Reading a nanobody interface on a MORN repeat protein

The target, a MORN repeat protein from Chitinophagaceae or possibly one domain of it: MKIKHAYAKLLFRLFIILAIPFAGHAQKTKTANQPVYGKYGCTASRFSGGQIEYTPKGSFVIKANGTYTYYGFKEPSNGKFTVDKDGNLLFTGGYFNGGKAEKIDRPNKFFLTAPGISEHRWTCGLVN

The starting binder, a 119-residue nanobody: QVQLVESGGGLVQPGGSLRLSCAASGSISDLLAVGWYRQAPGEQRESVASMTYNGSTYYADSVKGRFTISRDNAKNTVALQMNSLKPEDTAVYYCHALEDLGFSQRHYWGQGTQVTVSS

Co-folded model of the target and the binder:
Amino acid sequence: MKIKHAYAKLLFRLFIILAIPFAGHAQKTKTANQPVYGKYGCTASRFSGGQIEYTPKGSFVIKANGTYTYYGFKEPSNGKFTVDKDGNLLFTGGYFNGGKAEKIDRPNKFFLTAPGISEHRWTCGLVN
Amino acid sequence: QVQLVESGGGLVQPGGSLRLSCAASGSISDLLAVGWYRQAPGEQRESVASMTYNGSTYYADSVKGRFTISRDNAKNTVALQMNSLKPEDTAVYYCHALEDLGFSQRHYWGQGTQVTVSS
Repeated sequence: MKIKHAYAKLLFRLFIILAIPFAGHAQKTKTANQPVYGKYGCTASRFSGGQIEYTPKGSFVIKANGTYTYYGFKEPSNGKFTVDKDGNLLFTGGYFNGGKAEKIDRPNKFFLTAPGISEHRWTCGLVN
Repeated sequence: QVQLVESGGGLVQPGGSLRLSCAASGSISDLLAVGWYRQAPGEQRESVASMTYNGSTYYADSVKGRFTISRDNAKNTVALQMNSLKPEDTAVYYCHALEDLGFSQRHYWGQGTQVTVSS
């Protein structure tokens, strides 16, 4: 803080105790379409015969540095992503190359499509 | 939240037709599936017909070829055209919607509409 300076040594010491750490949290909702970074577990859904069946499709990890790793195979598959203005993830490289994770109206969940995914889409949600 | 309200039930003679309609209070376009179930007295509720968000359909063997499900996403309605009705089709028919949440699901049900097929 500038914090002023002010005047007596005593006042100067007392002012230093006042921390102003909290700027920057107030505007997150206006421009922030960033995902929660971490691990997302995926399933494919099939609805047939009046029943839903889930097939596990592994997981992926996204990091703030724009990288992802998919753990659905014996060896991890690595690539990159960008976040568009609506908060969707656009993948390049790795198994999801050319794919997209679209935000849905549930927190920390996406519909994932990619050329290598044979189902219509996967549903992927943050794992805690 | 989606609320579902059925209409179009009633009394009909064998061989007749009815069209059930289901009005949804919210969007149904993003739901995994919409459809119809029925329950006769003393029996378990059974799936009759369903349609996924991309238009794929399922019909129970007992109604295949006689019933047709359709959906209008702009009007948020689901319909069941029932032809060649039989006494065995007598039941309360329920509109159903399924939301997939990843390893979990949410079901929405209407209050039901009675269909009675008798001579």

The site spans target strands carrying Thr43, Phe47, Ile52 and Lys109, and loops carrying Arg106, His120 and Arg121. The nanobody meets it with all three binding loops, CDR1 to CDR3. Numbering runs sequentially along each chain, without an antibody scheme. All structures and outcomes here are computed predictions, untested by experiment. Each candidate makes changes to the parent, the best binder so far, and is compared with it.

Does changing leucine 32 to histidine in CDR1 and tyrosine 53 to glutamate in CDR2 tend to improve or spoil binding?

Result: It is predicted to spoil it. In the parent, Leu32 rests against target Ser45, Phe47 and Ile52, and Tyr53 against target His120 and Arg121. The candidate has no reliable pose. Both replacements are more polar, which may cost packing, although glutamate could in principle pair with the arginine.

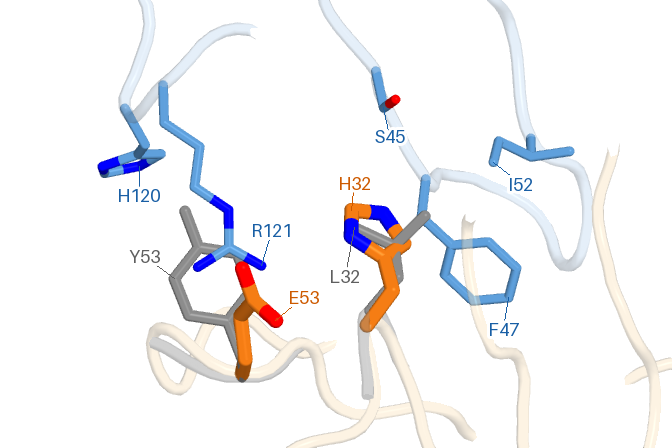
Leucine 32 to histidine and tyrosine 53 to glutamate, overlaid on the parent's pose near target Phe47, Ile52, His120 and Arg121, with old side chains gray, new ones orange and target residues blue. Here and below, any dashes link polar atoms that lie close in one sampled model; the text goes by what most predictions agree on, which may be fewer bonds.

Would a candidate with serine 50 to alanine and tyrosine 53 to glutamate, both in CDR2, be preferred over the parent?

Result: No, the parent is predicted to bind better. Ser50 touches target Phe47 in the parent, but the candidate's placement is uncertain. Two losses sharing Glu53 cast suspicion on removing that aromatic ring, though neither isolates the change.

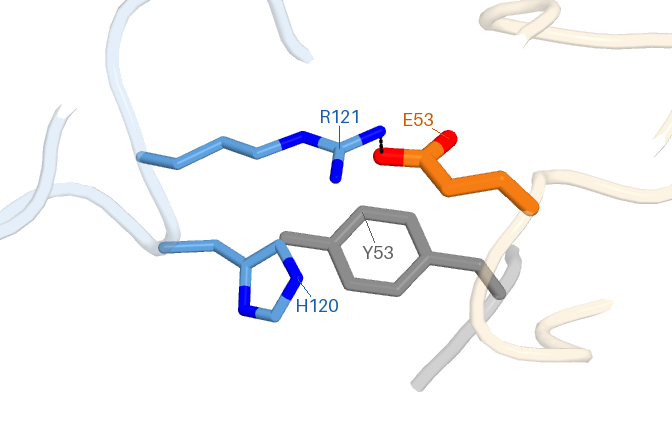
Tyrosine 53 to glutamate, with target His120 and Arg121.

Is asparagine 54 to serine in CDR2, with phenylalanine 103 to arginine in CDR3, bad news for binding?

Result: Yes, predicted binding suffers. The parent's Asn54 meets target His120 and its Phe103 meets target Thr43. No dependable pose shows what replaces these contacts. Serine may be too short, or arginine a poor substitute for a nonpolar ring.

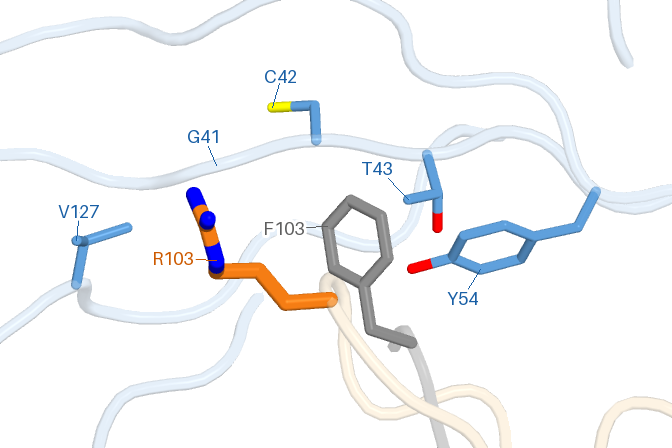
Phenylalanine 103 to arginine, with target Thr43, Tyr54 and Val127.

Would tyrosine 58 to glutamine in CDR2 and glycine 102 to glutamate in CDR3 make binding weaker or stronger?

Result: Weaker, by prediction. In the parent, Tyr58 lies against target Gly49, and the Gly102 backbone hydrogen-bonds to target Lys109. The candidate cannot be placed with confidence. Losing a flat ring or adding bulk at a close backbone contact could each be responsible.

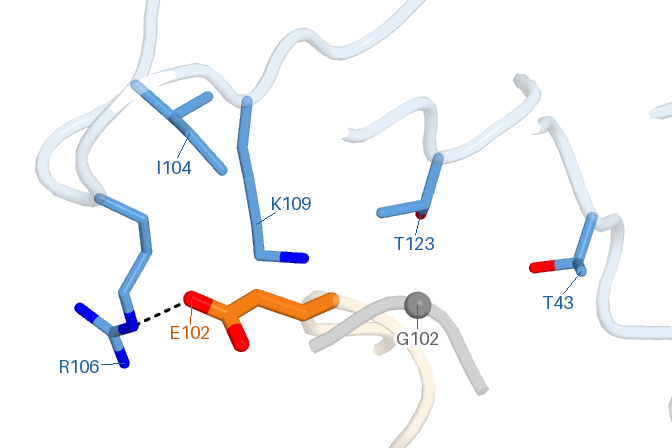
Glycine 102 to glutamate, with target Thr43, Lys109 and Thr123.

Say we change asparagine 54 to arginine and tyrosine 58 to phenylalanine in CDR2. Gain, loss or no real change?

Result: A large predicted gain, and this becomes the parent. Arg54 keeps the contact with target His120, while Phe58 lies against target Gly50 instead of Gly49. In CDR3, Glu99 gains a salt bridge to target Lys109 and Gly102 a backbone hydrogen bond to target Cys42, though Leu101 and Phe103 lose contacts. The benefit may come from a better overall seating, and neither change can be credited alone.

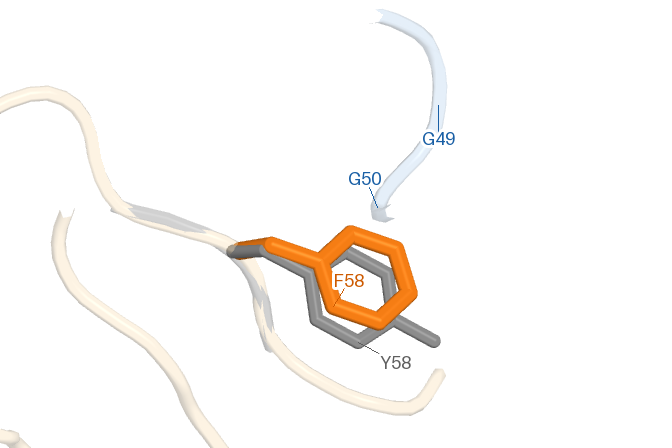
Tyrosine 58 to phenylalanine, with the old binder overlaid on the new pose beside target Gly49 and Gly50.

Does aspartate 30 to tyrosine in CDR1, with phenylalanine 103 to tyrosine in CDR3, tend to improve or spoil binding?

Result: It is predicted to improve it, and both changes carry forward. Asp30 touches target Ile104 and Phe111 and hydrogen-bonds to the target Asp105 backbone. Tyr30 instead packs against target Asp105, Arg106 and Phe111, where a ring plausibly suits the arginine and aromatic neighbors. Tyr103 keeps its predecessor's contacts with target Gly125 and Val127.

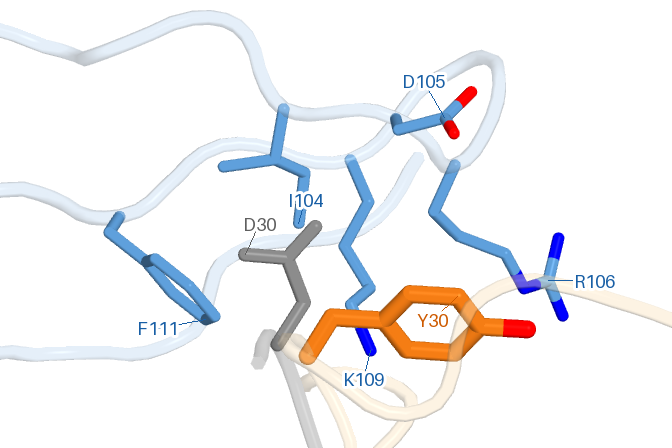
Aspartate 30 to tyrosine, with target Asp105, Arg106 and Phe111.

Would serine 27 to valine and alanine 33 to histidine in CDR1, plus leucine 98 to phenylalanine and aspartate 100 to tyrosine in CDR3, be preferred over the parent?

Result: No, the parent is predicted to bind far better. There, Ser27 touches target Asp105, Leu98 target Ile52, and Asp100 target Thr123 and Lys109, while Ala33 has no stable partner. Every replacement is larger, so crowding is plausible, but no trustworthy pose is available to show it.

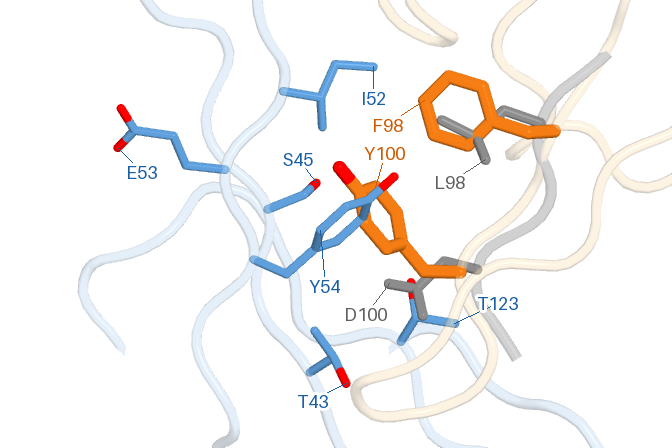
Aspartate 100 to tyrosine and leucine 98 to phenylalanine, overlaid on the parent's pose near target Ile52, Tyr54 and Thr123.

Is tyrosine 53 to lysine, with arginine 54 to tryptophan, bad news for binding through CDR2?

Result: Yes, predicted binding suffers badly. Lys53 replaces the ring's packing on target His120 and Arg121 with a positive charge near that arginine, which probably repels it. Trp54 leaves target His120 for target Ser45, Arg46, Phe47 and Ile52. Neither position now holds the histidine.

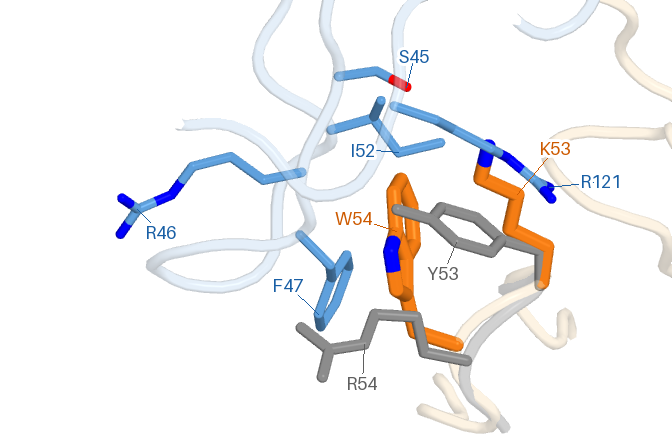
Tyrosine 53 to lysine and arginine 54 to tryptophan, with the old binder overlaid on the new pose near target Phe47, Ile52 and Arg121.

Would glycine 102 to leucine and tyrosine 103 to phenylalanine in CDR3 make binding weaker or stronger?

Result: Much weaker, by prediction. Gly102 forms backbone hydrogen bonds with target Cys42 and Thr43, whereas Leu102 only packs, against target Cys42 and Thr123 through Gly125. Phe103 moves from target Gly125 and Val127 to Thr43, and Glu99 loses its bridge to target Lys109. Since earlier parents carried Phe103, leucine disrupting the backbone pairing is the likelier cause.

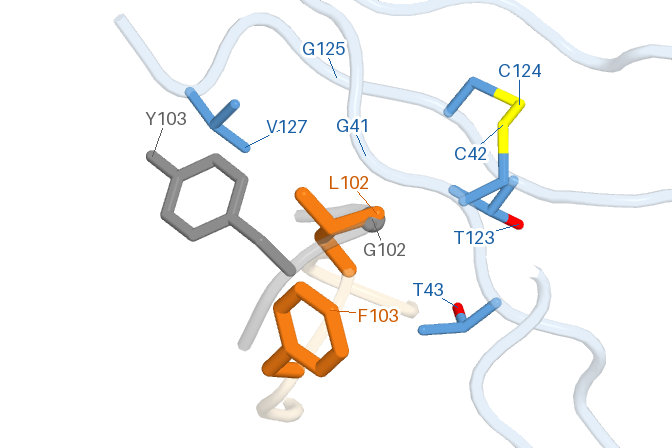
Glycine 102 to leucine and tyrosine 103 to phenylalanine, with target Cys42, Thr43, Gly125 and Val127.

Say we change phenylalanine 58 to serine in CDR2 and glycine 102 to serine in CDR3. Gain, loss or no real change?

Result: A predicted loss. Ser58 gives up the ring's contact with target Gly50. Ser102 hydrogen-bonds to target Thr43 and the Thr123 backbone, but the backbone pairing is gone. The binder shifts, and Tyr30 leaves target Asp105 and Arg106. The new hydrogen bonds apparently do not compensate.

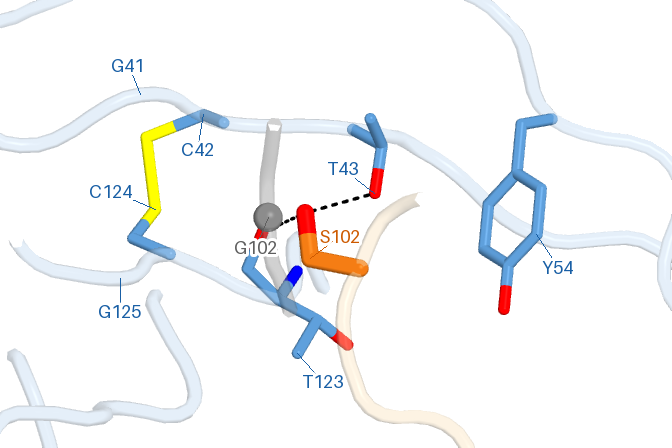
Glycine 102 to serine, with target Cys42, Thr43 and Thr123.

Do alanine 33 to threonine in CDR1, threonine 52 to serine and arginine 54 to leucine in CDR2, and aspartate 100 to glycine in CDR3 tend to improve or spoil binding?

Result: They are predicted to improve it, and all four pass to the new parent. Thr33 reaches target Phe47 and Ile52, where alanine had no lasting contact. Ser52 stays on target Phe47 and Leu54 on target His120. Gly100 gives up packing on target Thr123 but keeps the backbone hydrogen bond to target Lys109. Ser50 also gains a hydrogen bond to the target Gly50 backbone. A closer fit around target Phe47 may explain the gain, though no change is tested alone.

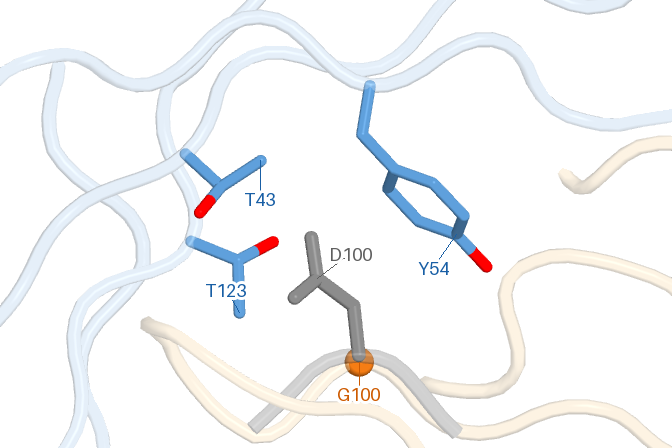
Aspartate 100 to glycine, with target Thr43, Tyr54 and Thr123.

Would threonine 57 to tyrosine in CDR2, with glycine 102 to lysine in CDR3, be preferred over the parent?

Result: No, the parent is predicted to bind far better. Position 57 only grazes target Phe47 either way. Lys102 trades glycine's backbone hydrogen bond to target Thr43 for packing, and both Glu99 and Gly100 lose their bonds to target Lys109. Again, a side chain at 102 seems to unsettle CDR3.

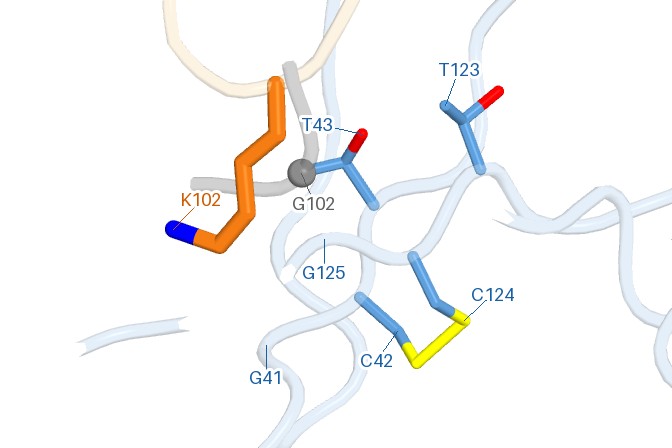
Glycine 102 to lysine, with target Cys42, Thr43 and Thr123.

Are tyrosine 30 to tryptophan in CDR1, serine 52 to tyrosine and phenylalanine 58 to threonine in CDR2, and tyrosine 103 to isoleucine in CDR3 bad news for binding?

Result: Yes, predicted binding falls sharply. Trp30 retains target Arg106 and Phe111, and Tyr52 adds hydrogen bonds to target Ser45. However, Thr58 keeps only Gly50 of the target's Phe47, Gly49 and Gly50. Ile103 merely brushes target Thr43, whereas tyrosine packs against target Gly41, Gly58 and Val127 and hydrogen-bonds to the Gly58 backbone. The binder shifts, and the two lost rings may outweigh the additions.

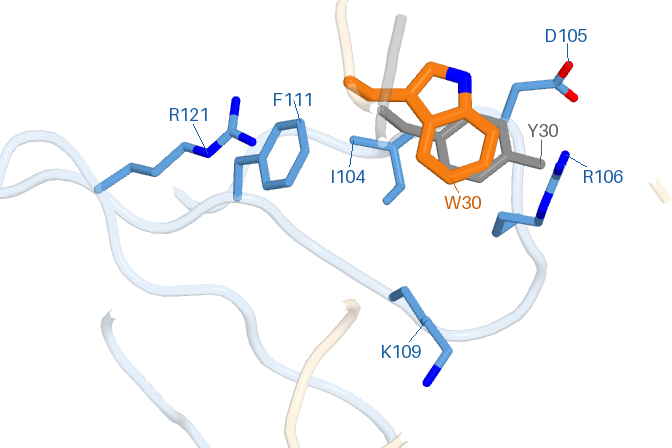
Tyrosine 30 to tryptophan, with target Arg106, Phe111 and Arg121.

Would tyrosine 30 to serine in CDR1 and phenylalanine 58 to tyrosine in CDR2 make binding weaker or stronger?

Result: Weaker, by prediction. Ser30 still touches target Phe111 but no longer Arg106. Tyr58 keeps the same partners as phenylalanine, though Ser50 loses its hydrogen bond to target Gly50. The missing ring at 30 is a likely cause, but the added hydroxyl at 58 may contribute.

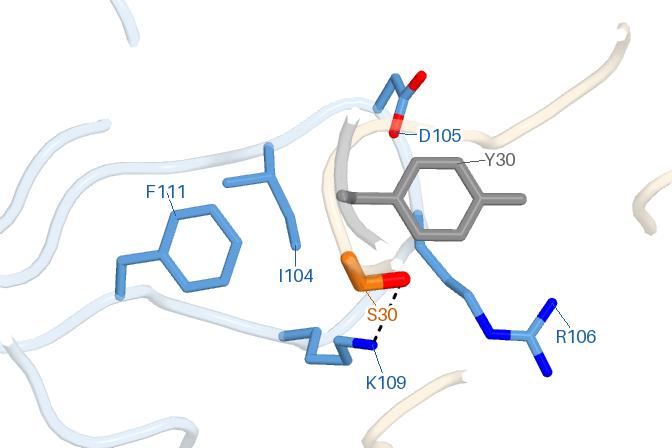
Tyrosine 30 to serine, with target Arg106 and Phe111.

Say we change tyrosine 30 to glutamate in CDR1 and glutamate 99 to tyrosine in CDR3. Gain, loss or no real change?

Result: A large predicted loss. The changes remove the ring lying on target Arg106 and Phe111, and the acid forming salt bridges with target Arg106 and Lys109. No convincing pose emerges. Net charge is unchanged, which suggests that the placement of ring and acid matters.

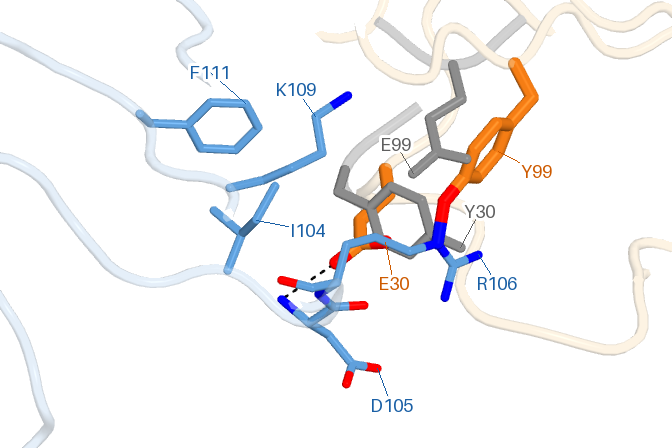
Tyrosine 30 to glutamate and glutamate 99 to tyrosine, with target Arg106, Lys109 and Phe111.

Does serine 52 to lysine in CDR2, with glycine 100 to aspartate in CDR3, tend to improve or spoil binding?

Result: It is predicted to spoil it badly. Asp100 keeps the backbone bond to target Lys109 and adds packing on target Tyr54 and Thr123. Lys52 still touches target Phe47, but Thr33 loses target Ile52, Ser50 loses target Gly50, and Ser56 loses target Phe47. Earlier parents tolerated Asp100, so the long, charged lysine is the stronger suspect.

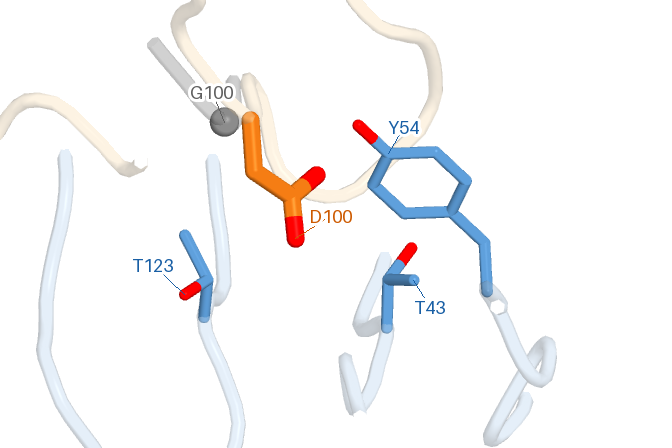
Glycine 100 to aspartate, with target Thr43, Tyr54 and Thr123.

Would tyrosine 30 to serine and threonine 33 to aspartate in CDR1, serine 50 to histidine in CDR2, and tyrosine 103 to isoleucine in CDR3 be preferred over the parent?

Result: No, the parent is predicted to bind far better. The candidate removes the rings facing target Phe111 and Val127, enlarges the residue that hydrogen-bonds to target Gly50, and puts a charge where threonine meets the nonpolar target Phe47 and Ile52. Any of these could hurt, and the pose is too uncertain to say which.

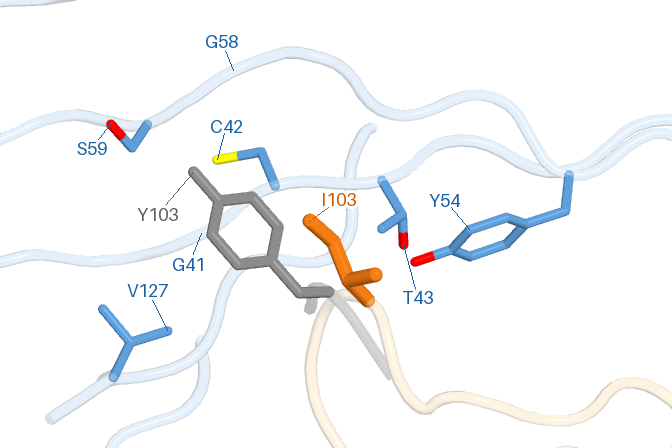
Tyrosine 103 to isoleucine, with target Gly41, Gly58 and Val127.

The best design overall is the last parent, which has a confidently modelled interface and is predicted to bind far better than the start. It differs by Tyr30, Thr33, Ser52, Leu54, Phe58, Gly100 and Tyr103.

Its sequence: QVQLVESGGGLVQPGGSLRLSCAASGSISYLLTVGWYRQAPGEQRESVASMSYLGSTFYADSVKGRFTISRDNAKNTVALQMNSLKPEDTAVYYCHALEGLGYSQRHYWGQGTQVTVSS

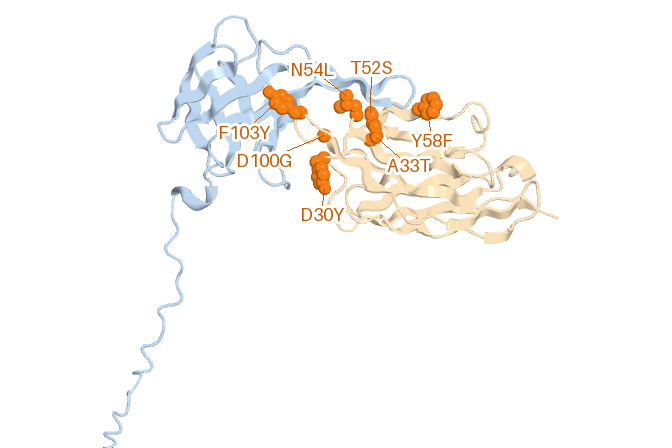
The final complex, with the target pale blue, the binder pale orange and side chains that differ from the start as orange spheres.

The predictions favor the following features, all inferred from changes made in groups. Around target Phe47 and Ile52, they favor uncharged, modestly sized binder residues: Leu32, Thr33, Ser50, Ser52 and Leu98. They favor aromatic rings at binder position 30 against target Arg106 and Phe111, at 53 against target His120 and Arg121, at 58 against target Gly49 and Gly50, and at 103 against target Gly41, Gly58 and Val127. Leucine or arginine at binder position 54 can cover target His120.

In CDR3, the predictions favor Glu99 to pair with target Arg106 and Lys109, and glycine at 100 and especially 102, where the backbone bonds to target Lys109 and Thr43 respectively. They disfavor any of the side chains tried at 102, a charge at 53, bulky or charged residues at 33 and 52, and extra contacts gained at the expense of these rings and backbone bonds.